# Substitutions in a nanobody designed against a *Cellulomonas* polyketide cyclase

Target sequence: MPSHDHHADTPTEVALSPEQTALVDRIVRDHAAAAPPGWLRIVSREECSVSAEADGTGTVQVVVVQTPAGLEQQTFRPSRTLFFENDDLLRELAAESPTQTVVLHLVIDRDGTHEARFTVDVPRVLVGVRDETSSKPVHEYLERNRAELTALLG

Starting nanobody: QVQLVESGGGLVQPGGSLRLSCAASGSITRYDTMGWYRQAPGEQRESVASMSSGGITDYADSVKGRFTISRDNAKNTVALQMNSLKPEDTAVYYCHADYLSGAIPLHYWGQGTQVTVSS

Numbering runs sequentially along each chain, without an antibody scheme. The site on the cyclase spans the strand residues Asp55 to Val62, a helical face from Arg80 to Arg91, and loops carrying Arg77, Val125, Leu126 and Arg130. The binder meets it mainly through CDR3 and framework Trp109. Every structure here, and every gain, loss or tie, is computed rather than measured. Each trial modifies the baseline, the best design so far.

## L100G and S101N

In CDR3, Leu100 grazes target Arg77 and Ser101 hydrogen-bonds to target Arg130. In a word, the predicted result is worse. Neither new residue holds a contact, and binder Ile104 loses target Val125. Glycine may loosen the loop, but the two effects cannot be separated.

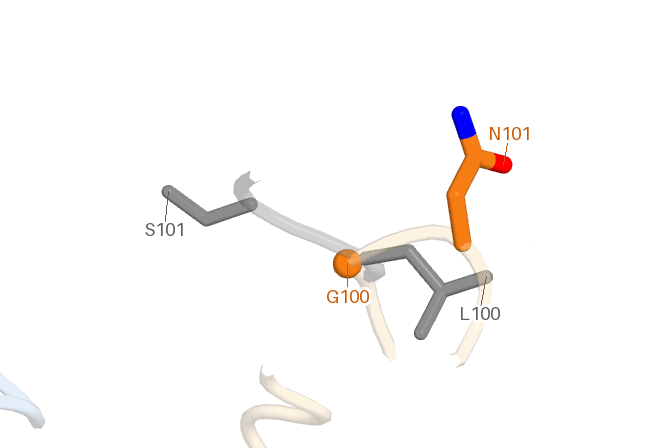
S101N and L100G, with the old binder overlaid on the new pose, old side chains gray and new ones orange; target residues, blue elsewhere, are too distant to appear. Only one of the repeated predictions is pictured each time, with dashes for its possible hydrogen bonds; the text counts only contacts that most of the models share.

## A103P

Ala103, in CDR3, only brushes target Arg77. The A103P variant is predicted to bind about as well as the baseline. The proline backbone hydrogen-bonds to target His139, while other bonds come and go, apparently cancelling out. The baseline stands.

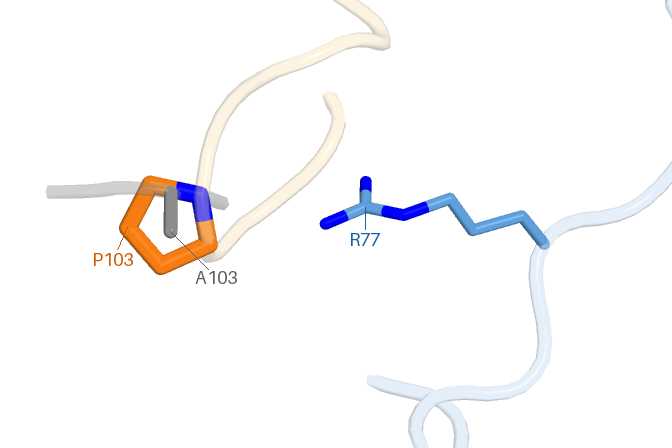
A103P beside target Arg77.

## D32N and H107N

Asp32, in CDR1, has no stable contact; His107, in CDR3, pairs backbones with target Thr57 and rests against target Phe83. The binder bearing both substitutions is expected to engage far less tightly, and no reliable pose emerges. Losing the ring beside Phe83 is a plausible but unisolated cause.

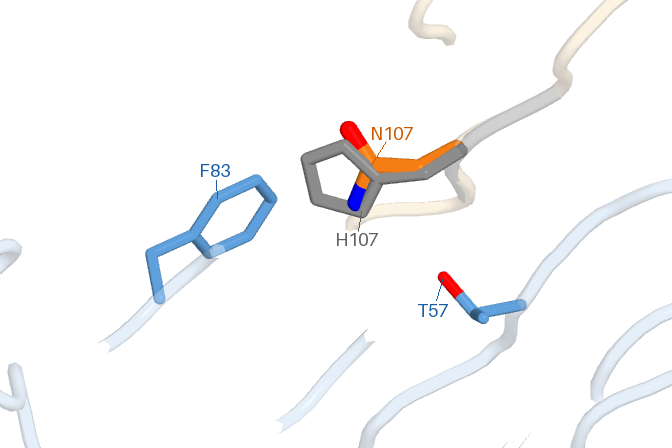
H107N with target Thr57 and Phe83.

## I104T, H107Q and Y108K

Consider three CDR3 substitutions together. Ile104 nestles among target Val60, Val125, Arg130 and His139, His107 meets target Thr57 and Phe83, and Tyr108 covers target Leu126. Predicted affinity is greatly lowered, and the binder cannot be placed with confidence. These polar replacements probably suit the largely nonpolar patches poorly.

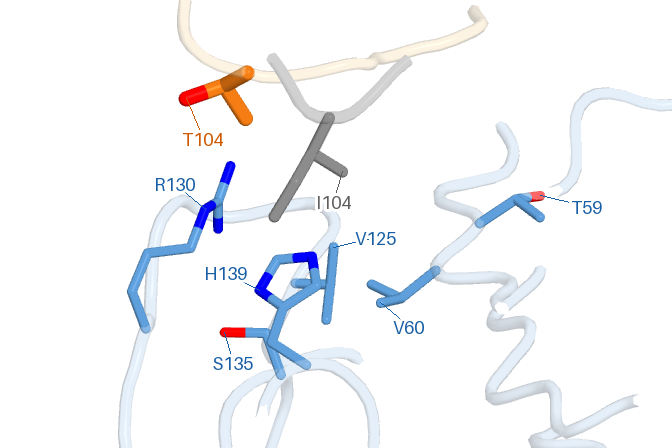
I104T, overlaid on the earlier pose, with target Thr59, Val60, Val125, Arg130, Ser135 and His139.

## H96F

His96, at the base of CDR3, makes no lasting target contact. When H96F is introduced, the modelled complex is weaker. The new ring scarcely reaches target Arg80, while binder Gln3, Ser101 and Ile104 lose contacts, suggesting a shifted pose.

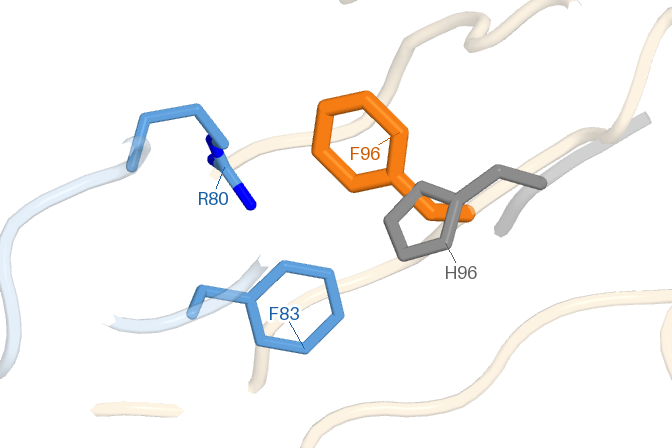
H96F near target Arg80 and Phe83.

## H96R, L100D and Y108D

Of these CDR3 residues, His96 has no steady partner, Leu100 skims target Arg77, and Tyr108 lies against target Leu126. The computed verdict is much worse, with no dependable pose. Any of the new charges could be responsible; aspartate, for one, is a poor partner for leucine.

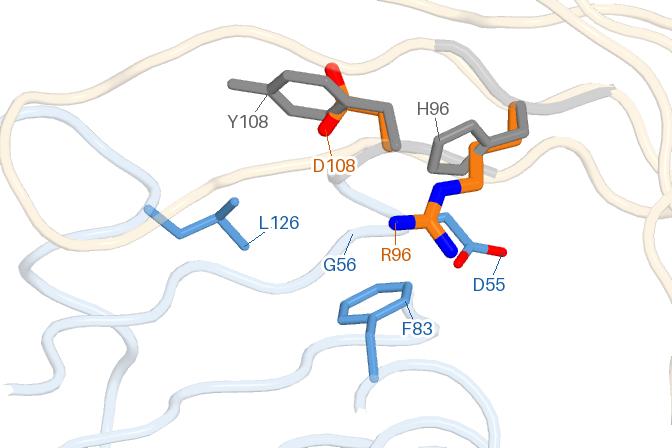
Y108D and H96R, overlaid on the earlier pose, with target Asp55, Gly56, Phe83 and Leu126.

## L100F, L106W and Y108A

Leu100 lightly touches target Arg77, Leu106 sits against target Val125 and Leu126, and Tyr108 shares Leu126. This CDR3 variant is predicted to bind far worse, and its placement is uncertain. Tryptophan may crowd the patch while alanine leaves it uncovered.

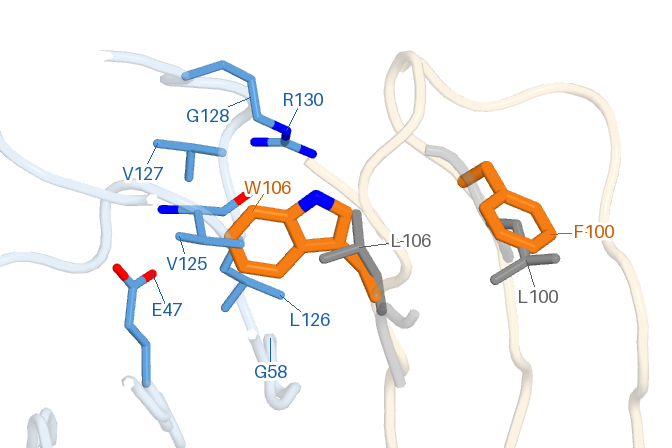
L106W and L100F, overlaid on the earlier pose, with target Glu47, Gly58, Val125 to Gly128, and Arg130.

## R30G, A103P and I104L

Arg30, in CDR1, has no stable contact, Ala103 brushes target Arg77, and Ile104 contacts target Val60, Val125, Arg130 and His139. The binder bearing all three substitutions is expected to engage more tightly and becomes the baseline. Leu104 keeps the same partners, binder Gln1 reaches target Glu53 and Val127, and Leu100 settles against target Arg80, although some other contacts lapse. A103P alone was neutral, so the gain presumably involves the other substitutions or their combination.

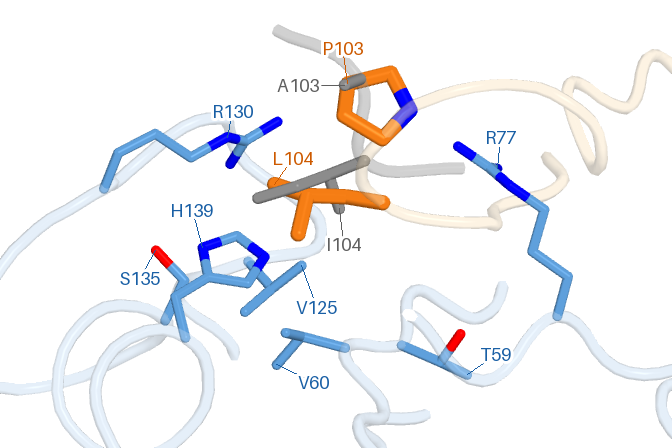
I104L and A103P with target Thr59, Val60, Arg77, Val125, Arg130, Ser135 and His139.

## L100E

Consider L100E, where the leucine now rests against target Arg80 and Phe83. Relative to the baseline, predicted affinity is sharply lowered. Glu100 bonds to target Arg77 only through its backbone, and binder Asp98 loses its salt bridge to target Arg80. The charge seems to sacrifice nonpolar contact without finding an ionic partner.

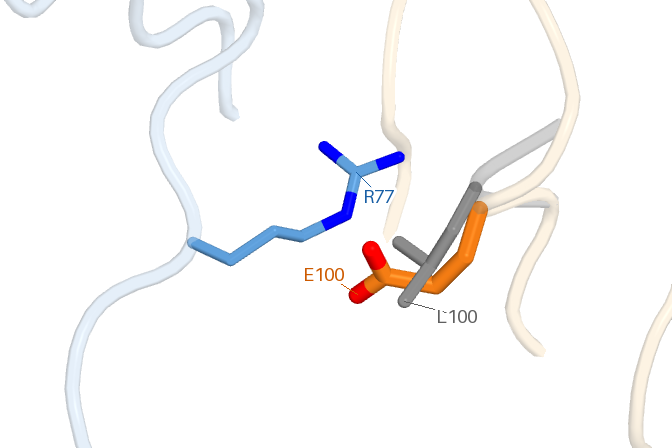
L100E beside target Arg77, with the old binder overlaid on the new pose.

## P105T

Pro105, in CDR3, pairs backbones with target Thr59 and leans on target Phe83. When P105T is introduced, the modelled complex is tighter, and the substitution is carried forward. Threonine keeps the pairing and hydrogen-bonds to target Arg77, while binder Pro103 gains a backbone bond to target Gln61. Threonine favors extended conformations, which may help CDR3 align with the target strand. Binder Leu100 moves from target Arg80 and Phe83 to Arg77.

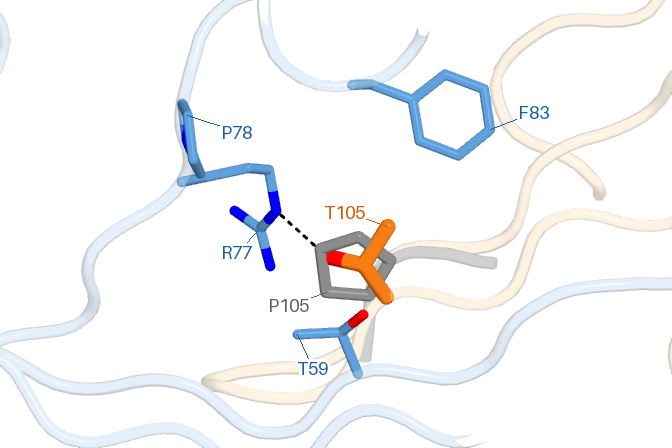
P105T with target Thr59, Arg77, Pro78 and Phe83.

## P103L and Y108V

Pro103 bonds to target Gln61 and touches target Val138; Tyr108 lies against target Leu126 and hydrogen-bonds to its backbone. The prediction, in short, is far worse. Leu103 meets target His139 instead, and Val108 merely grazes target Asp55 and Gly56. Valine is probably too short to replace tyrosine, though either substitution could be costly.

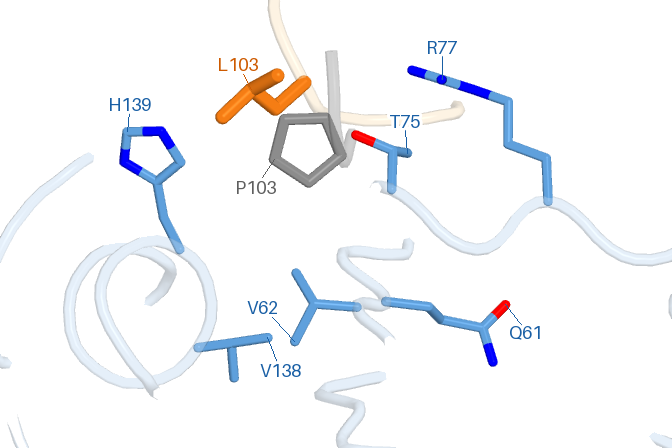
P103L with target Gln61, Val62, Thr75, Arg77, Val138 and His139.

## T33E and D98L

Thr33, in CDR1, just reaches target Arg80, with which Asp98, in CDR3, forms a salt bridge. The variant is predicted to bind better and becomes the baseline. Glu33 takes over the bridge, and Leu98 makes no stable contact. The acid may be better placed in CDR1, but neither substitution is tested alone.

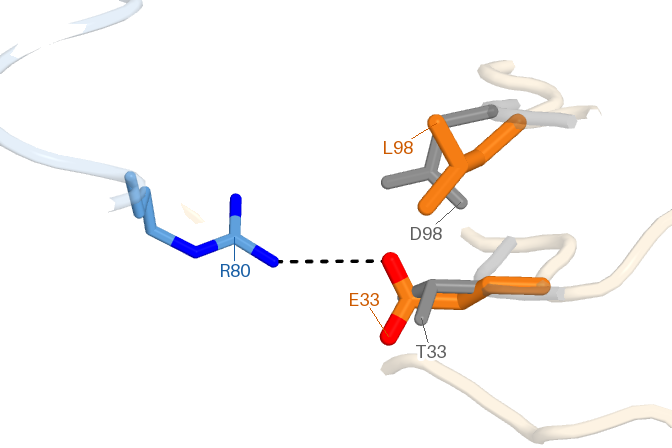
T33E and D98L near target Arg80.

## T105Y

Thr105 pairs with the backbone of target Thr59 and hydrogen-bonds to target Arg77. The binder bearing T105Y is expected to engage less tightly than the baseline. Tyrosine keeps the pairing and spreads over target Thr59, Arg77, Pro78 and Phe83, but the Arg77 hydrogen bond disappears, and binder Pro103 and Trp109 lose packing. Its bulk may displace the loop.

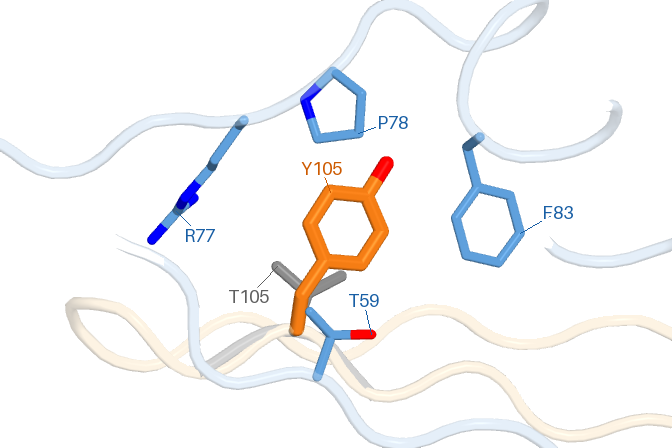
T105Y with target Thr59, Arg77, Pro78 and Phe83.

## E33D and L106F

Consider E33D with L106F, where Glu33 bridges to target Arg80 and Leu106 contacts target Val125 and Leu126. Predicted affinity is lowered. Both sets of contacts survive, and Phe106 adds target Gly58, but binder Pro103 and Tyr108 lose their hydrogen bonds to target Gln61 and Leu126. The ring may wedge the loop outward, although the shorter acid could contribute.

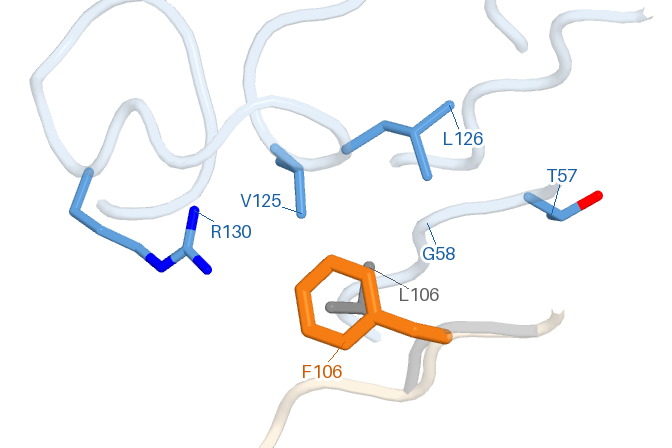
L106F with target Thr57, Gly58, Val125, Leu126 and Arg130.

## P103A

Pro103 pairs backbones with target Gln61 and touches target Val138. When P103A is introduced, the modelled complex is essentially no different. Alanine retains the backbone bond without reaching Val138, suggesting that this packing matters little. The baseline keeps proline.

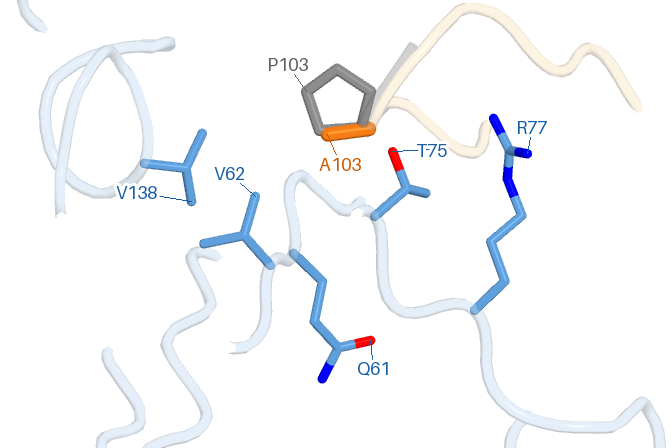
P103A with target Gln61, Val62, Thr75, Arg77 and Val138.

## The resulting design

The best design carries R30G, T33E, D98L, A103P, I104L and P105T. It has a confidently modelled interface and is predicted to bind far better than the starting nanobody.

Final sequence: QVQLVESGGGLVQPGGSLRLSCAASGSITGYDEMGWYRQAPGEQRESVASMSSGGITDYADSVKGRFTISRDNAKNTVALQMNSLKPEDTAVYYCHALYLSGPLTLHYWGQGTQVTVSS

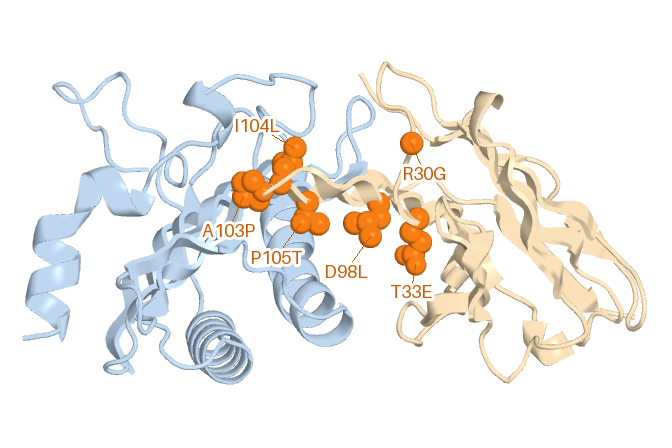
The final complex, with the target pale blue, the binder pale orange and substituted side chains as orange spheres.

## What the target asks of a binder

The predictions favor an extended CDR3 whose residues 103, 105 and 107, followed by Trp109, pair backbones with target Gln61, Thr59, Thr57 and Asp55. Position 103 accepts proline or alanine, while 105 does best with threonine, small and able to hydrogen-bond to target Arg77. Leucines at 104 and 106 suit the nonpolar surface around target Val125, with His107 against target Phe83 and Tyr108 against target Leu126. Leucine is also favored at 100, as is glutamate at 33, opposite target Arg80.

The predictions disfavor an acid at 100 and aromatic bulk at 96 or 105. Polar replacement at 104, larger rings at 106, and loss of His107 or Tyr108 also look best avoided, although these appear only in combined substitutions.